Substitutions in a minibinder against an ANTAR domain-containing protein

The target sequence, from an ANTAR domain-containing protein: MVAVTLTCSDPAPSQLTAEAVTDLIWVHSRHEDRVEHIRTRVDLNCYRIAAAIIADTPDAATMNLRHVCERALQQAPALRGWCLALT

The starting binder, 75 residues long: SLRTRRIFREFVSLVKKFIKNIEDKELAKQAKRELQLIVESFNGAEEVDLEGLKKALRHFLRRFGLSKYEDILDQ

The site is largely helical. It includes the target's acidic Glu19 and Asp23, a hydrophobic patch at Trp26 and Val27, and loop residues such as Arg30 and Ala76. The binder faces it with helices 2 and 3 and the loop between them. All structures and outcomes here come from computation, not from experiment. Each candidate carries two substitutions in the binder and is compared with the parent, the best design so far.

Gain, loss or no change from leucine in place of Glu46 and proline in place of Phe60? A large predicted loss. In the parent, Glu46 makes a backbone hydrogen bond to target Gln75, and Phe60 grazes target Asp23. The candidate cannot be placed reliably on the target, perhaps because proline disrupts helix 3.

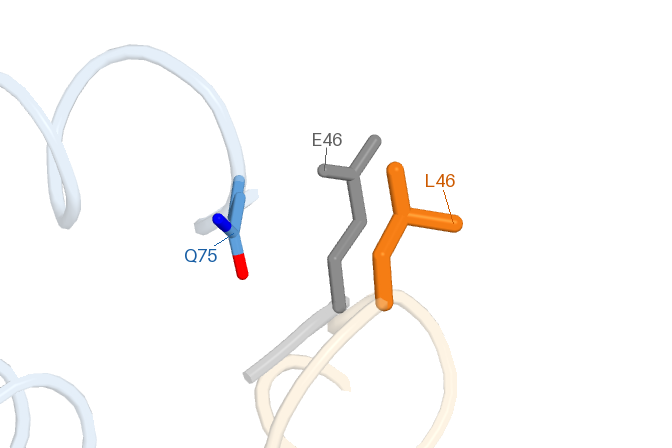
Leucine in place of Glu46 near target Gln75, with the old side chain gray, the new one orange and the target blue. These views use one predicted model apiece and draw its polar contacts as dashes; only those that persist from model to model count as bonds in the text.

Are glutamate in place of Val48 and methionine in place of His59 likely to strengthen binding? No, they are predicted to weaken it greatly. Val48 only brushes target Val27, but His59 lies against target Glu19, Thr22 and Asp23 and hydrogen-bonds to the last. Methionine cannot supply that bond, which may be why no convincing complex emerges.

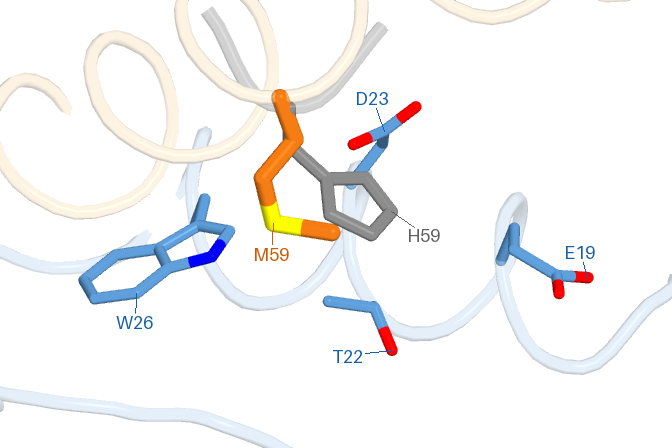
Methionine in place of His59, overlaid on the parent near target Glu19, Thr22 and Asp23.

If you tried alanine in place of Ser41 and histidine in place of Arg63, what would you anticipate? A steep predicted decline. Ser41 hydrogen-bonds to target His28, while Arg63 bonds to target Thr17 and forms a salt bridge with target Glu19. The new contacts are uncertain, but alanine lacks a hydroxyl and histidine is shorter than arginine and mostly uncharged, so both positions could suffer.

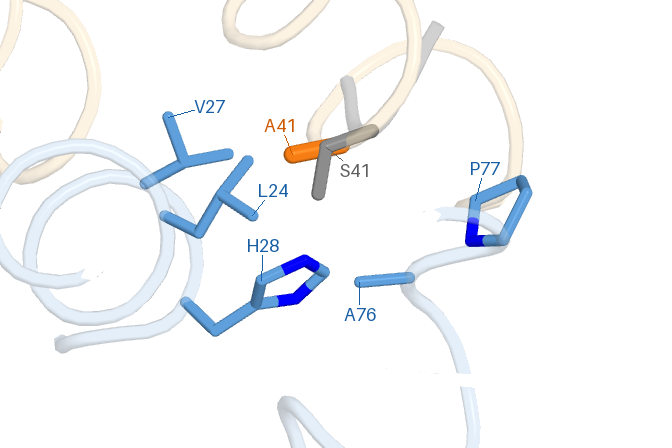
Alanine in place of Ser41, overlaid near target His28 and Ala76.

Gain, loss or no change from leucine in place of Lys55 and tyrosine in place of His59? A large computed loss, with no dependable placement. Lys55 rests on target Trp26 and hydrogen-bonds to the backbone of target Val35, a bond leucine's side chain cannot make. Tyrosine may be too long to reproduce histidine's bond to target Asp23.

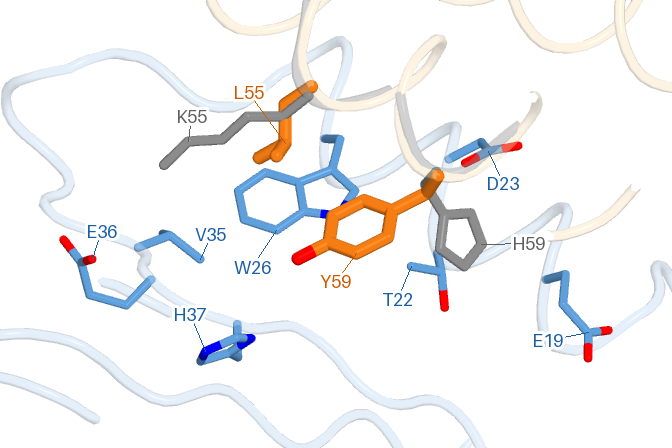
Leucine in place of Lys55 and tyrosine in place of His59, overlaid near target Asp23, Trp26 and Val35.

Are histidine in place of Ser41 and arginine in place of Glu47 likely to strengthen binding? No, much weaker binding is predicted, and the arrangement is unresolved. Glu47 forms a salt bridge with target Arg30, so arginine would presumably turn attraction into repulsion. Histidine may also crowd serine's spot beside target His28 and Ala76.

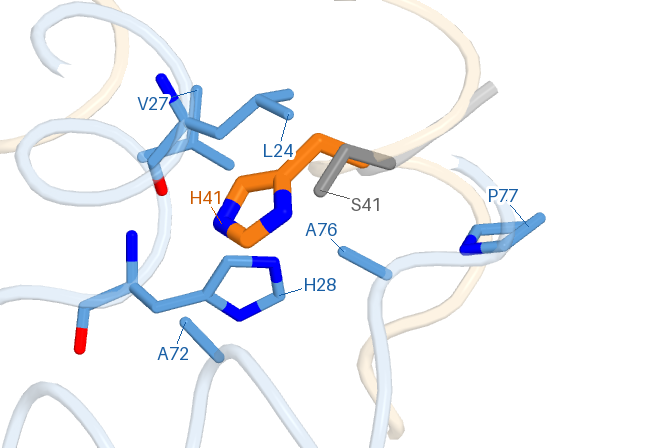
Histidine in place of Ser41, overlaid near target His28 and Ala76.

What would you anticipate from histidine in place of Ile38 and aspartate in place of Ala56? A sharp predicted decline. Ile38 leans on target Asp23, and Ala56 sits against target Trp26 and Val27. No trustworthy complex is obtained, and burying aspartate's charge on that hydrophobic patch is a plausible cause.

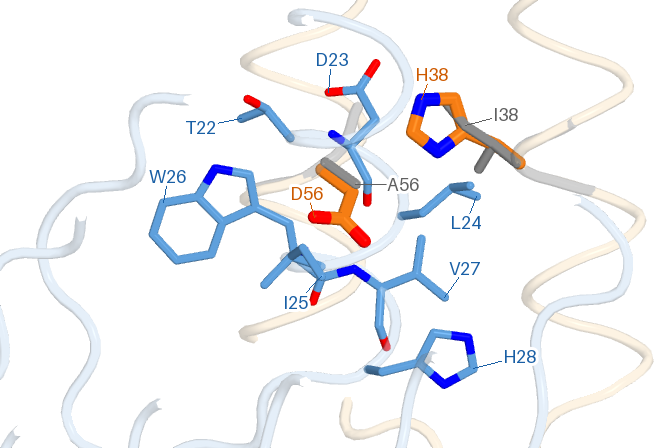
Histidine in place of Ile38 and aspartate in place of Ala56, overlaid near target Asp23, Trp26 and Val27.

Gain, loss or no change from leucine in place of Ile38 and arginine in place of Phe42? A predicted loss, with the binder's position in doubt. Leucine changes the shape offered to target Asp23, and arginine brings charge to where Phe42 skims target Val27. Either could be responsible.

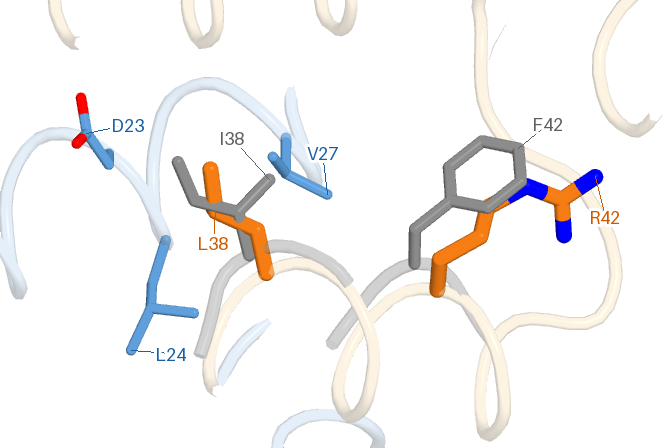
Leucine in place of Ile38 and arginine in place of Phe42, near target Asp23, Leu24 and Val27.

Are phenylalanine in place of Ser41 and serine in place of Ala56 likely to strengthen binding? No, they are expected to weaken it severely, and no clear fit is found. Phenylalanine adds bulk and cannot keep the hydrogen bond to target His28. Serine's hydroxyl may suit target Trp26 and Val27 less well than alanine's methyl group.

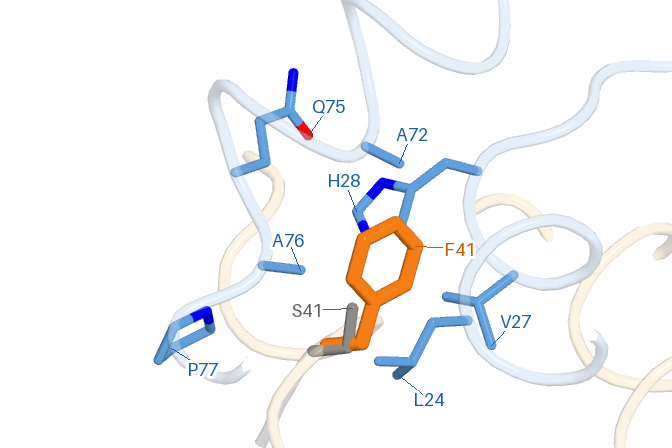
Phenylalanine in place of Ser41, overlaid near target His28 and Ala76.

If you tried proline in place of Glu46 and arginine in place of Lys55, what would you anticipate? A large predicted improvement. Pro46 rests against target Gln75 where glutamate made a backbone hydrogen bond. Arg55 keeps lysine's contact with target Trp26 and its bond to the backbone of target Val35, and binder Leu53 now meets target Val27. Proline may stiffen the loop, and arginine's flat, charged end may suit the aromatic ring, but their contributions cannot be separated. Both substitutions pass into the new parent.

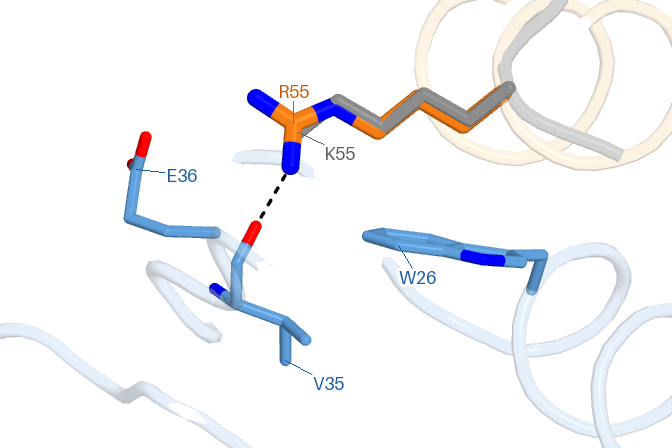
Arginine in place of Lys55, near target Trp26, Val35 and Glu36.

Gain, loss or no change from serine in place of His59 and asparagine in place of Asp74? A heavy predicted loss, without a reliable complex. Asp74, in binder helix 4, has no lasting contact with the target. Suspicion therefore falls on serine, which is probably too short to cover target Glu19, Thr22 and Asp23 as histidine does.

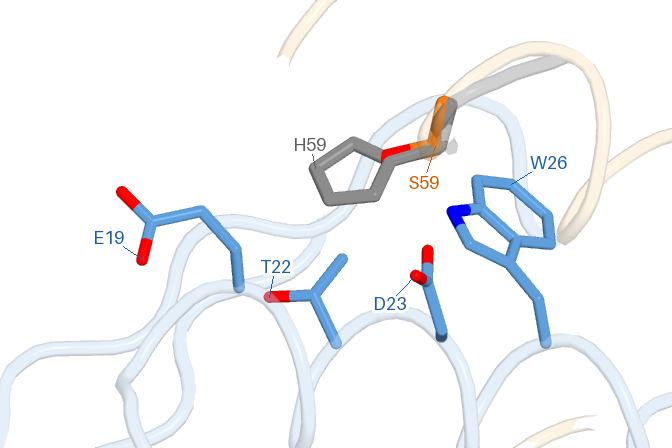
Serine in place of His59, overlaid near target Glu19, Thr22 and Asp23.

Are valine in place of Asp49 and tyrosine in place of Arg55 likely to strengthen binding? No, modelled binding is far weaker. Asp49 lies against target Arg30 and hydrogen-bonds to both the backbone and side chain of target His31. The new geometry is uncertain, but valine has no polar side chain to offer, and tyrosine may miss arginine's bond to target Val35.

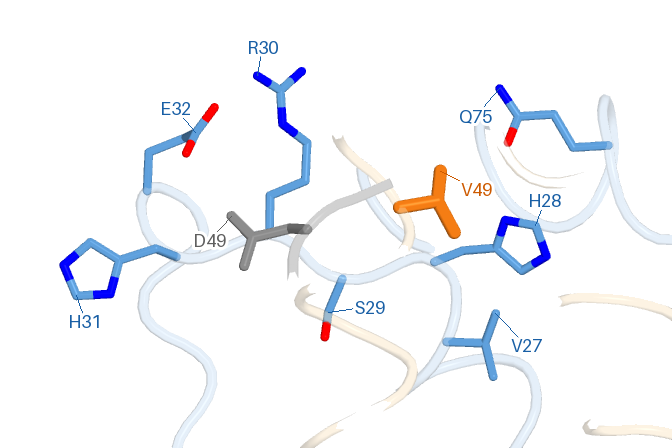
Valine in place of Asp49, near target Arg30, His31 and Glu32.

What would you anticipate from arginine in place of Ile38 and glutamate in place of Ser41? A steep computed decline. Arginine might seem a natural partner for target Asp23, yet no credible placement results. Two long, charged side chains may fit poorly where isoleucine meets that aspartate and serine meets target His28 and Ala76.

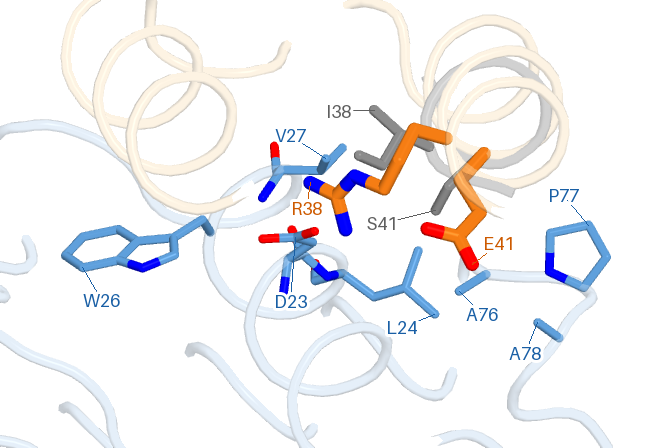
Arginine in place of Ile38 and glutamate in place of Ser41, overlaid near target Asp23 and Ala76.

Gain, loss or no change from isoleucine in place of Phe42 and tryptophan in place of Leu53? A large predicted loss. Ile42 makes fuller contact with target Val27 than phenylalanine does, and Trp53 keeps leucine's contact with the same residue. The contacts do not explain the result, although tryptophan's bulk may be hard to accommodate.

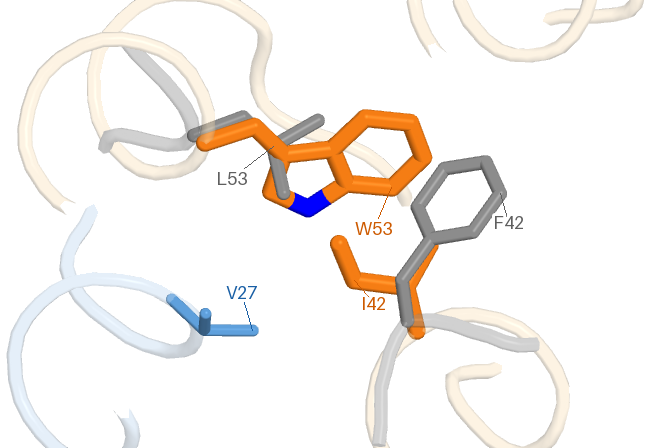
Isoleucine in place of Phe42 and tryptophan in place of Leu53, near target Val27.

Are phenylalanine in place of Leu37 and alanine in place of Asp49 likely to strengthen binding? No, they are predicted to weaken it greatly. Phe37 loses leucine's light contacts with target Leu16, Ala20, Leu24 and Ala78, and Ala49 lets go of target Arg30 and His31. The binder also shifts: its Ser41 leaves target His28 and Ala76, and its Glu47 loses the salt bridge to target Arg30. The damage thus extends beyond the substituted positions.

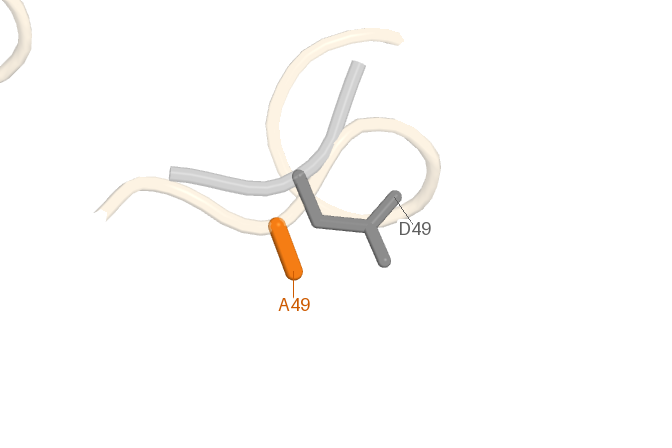
Alanine in place of Asp49, with the parent overlaid on the candidate.

If you tried valine in place of Phe42 and glutamate in place of Asp49, or methionine in place of Glu34 and isoleucine in place of Glu40, you would be altering different parts of the site; what would you anticipate from the methionine and isoleucine pair? A sharp predicted decline, with the fit left unresolved. In the parent, Glu34 hydrogen-bonds to target Thr17 while sitting near the like charge of target Asp23, and Glu40 just reaches target Pro77. Losing that bond and making helix 2 more hydrophobic may outweigh any relief from repulsion.

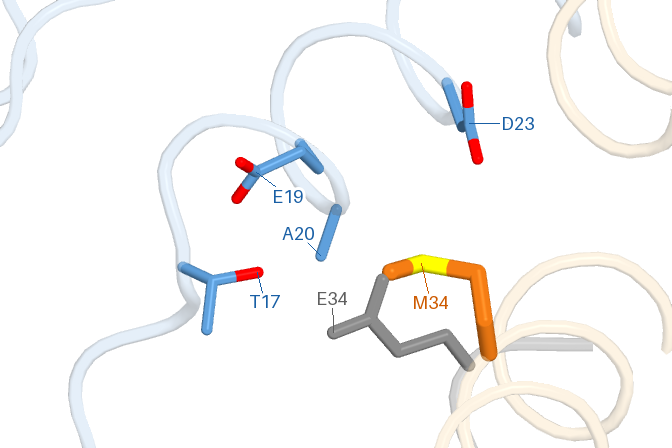
Methionine in place of Glu34, near target Thr17, Ala20 and Asp23.

Gain, loss or no change from valine in place of Phe42 and glutamate in place of Asp49? A predicted gain. Val42 settles against target Val27, which phenylalanine only grazes. Glu49 keeps aspartate's contact with target Arg30 and both bonds to target His31, and now also lies against that histidine, plausibly through its extra reach. It remains near the like charge of target Glu32. Elsewhere, binder Ala45 gains contact with target Gln75, while binder Ala56 loses target Val27. This candidate becomes the parent, with the credit belonging to the pair.

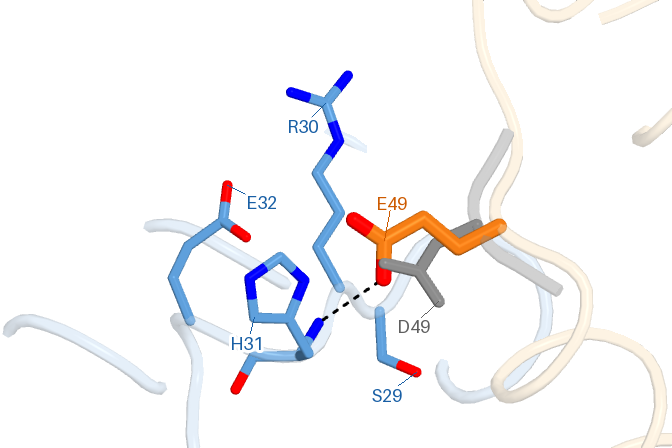
Glutamate in place of Asp49, near target Arg30, His31 and Glu32.

Are tyrosine in place of Glu49 and tryptophan in place of Gly52 likely to strengthen binding? No, far weaker binding is expected, and no dependable complex emerges. Gly52 lies close to target Trp26, Val27 and Ser29, probably leaving little room for tryptophan. Tyrosine also removes the carboxylate at the position that bonds to target His31.

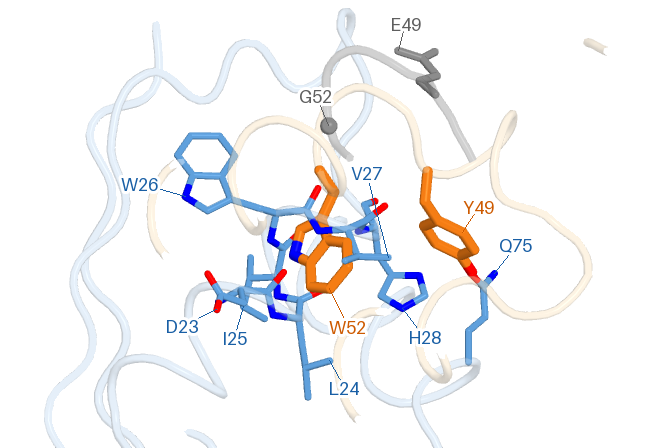
Tyrosine in place of Glu49 and tryptophan in place of Gly52, overlaid near target Trp26 and Val27.

What would you anticipate from glutamine in place of Leu53 and proline in place of Arg55? A severe predicted decline, with no clear placement. Glutamine brings a polar group to leucine's hydrophobic contact with target Val27. Proline cannot make arginine's bond to target Val35 and may distort helix 3.

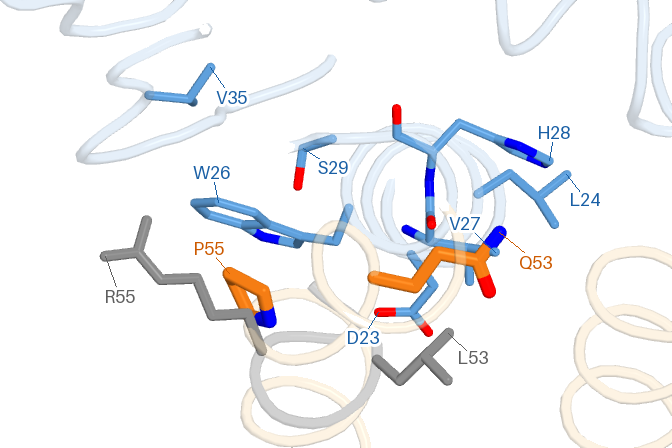
Glutamine in place of Leu53 and proline in place of Arg55, overlaid near target Trp26, Val27 and Val35.

Gain, loss or no change from aspartate in place of Glu34 and tyrosine in place of Glu47? A predicted gain. The shorter Asp34 gives up glutamate's bond to target Thr17 and most of its contact with target Ala20, but no longer sits close to target Asp23, which may ease repulsion. Glu47 scarcely reaches target Arg30 in this parent, whereas Tyr47 rests against it. Binder Arg63 gains a salt bridge to target Asp23, and binder His59 and Ala56 trade packing against that aspartate for target Trp26 and Val27, respectively. Binder Val42 loses its hold on target Val27. Both substitutions are kept, though neither is tested alone.

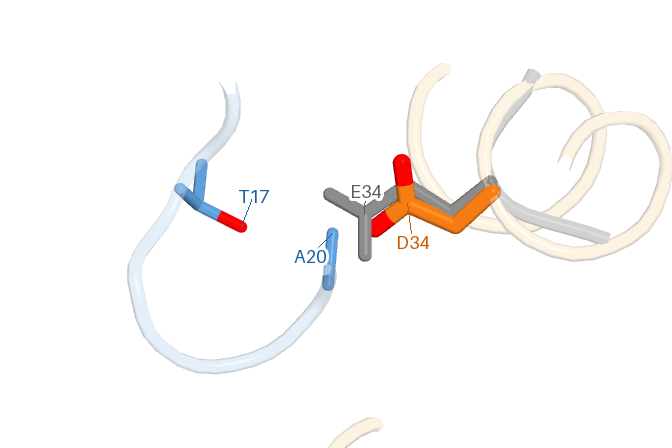
Aspartate in place of Glu34, near target Thr17 and Ala20.

That candidate is the best overall and is predicted to bind far better than the start, through a confidently modelled interface. It carries Asp34, Val42, Pro46, Tyr47, Glu49 and Arg55, and its sequence is: SLRTRRIFREFVSLVKKFIKNIEDKELAKQAKRDLQLIVESVNGAPYVELEGLKRALRHFLRRFGLSKYEDILDQ

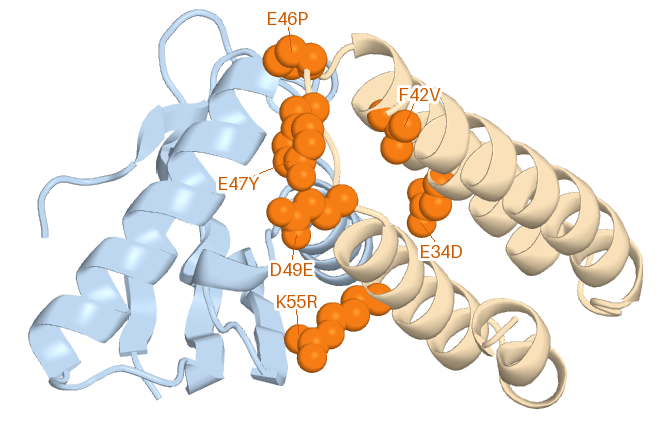
The whole final complex, with the target pale blue, the binder pale orange and the side chains that differ from the start as orange spheres.

On binder helix 3, the predictions favor leucine at 53 and alanine at 56 against the target's hydrophobic patch, and arginine at 55 spanning target Trp26 and the Val35 backbone. Histidine at 59 and arginine at 63 supply partners for the target's acidic Glu19 and Asp23. On helix 2, they favor isoleucine at 38 against target Asp23 and a small hydrogen-bonding serine at 41 beside target His28, along with a short aspartate at 34 and a compact valine at 42. In the loop, they favor alanine at 45 and proline at 46 against target Gln75, tyrosine at 47 against target Arg30, and glutamate at 49 bonding to target His31.

Because the substitutions come in pairs, advice on any one position is an inference. With that limit, the predictions argue against proline within helix 3, tryptophan at 52 or 53, polar side chains facing target Trp26 and Val27 from 53 or 56, removing the carboxylate at 49, and replacing the binder's Ser41 or His59.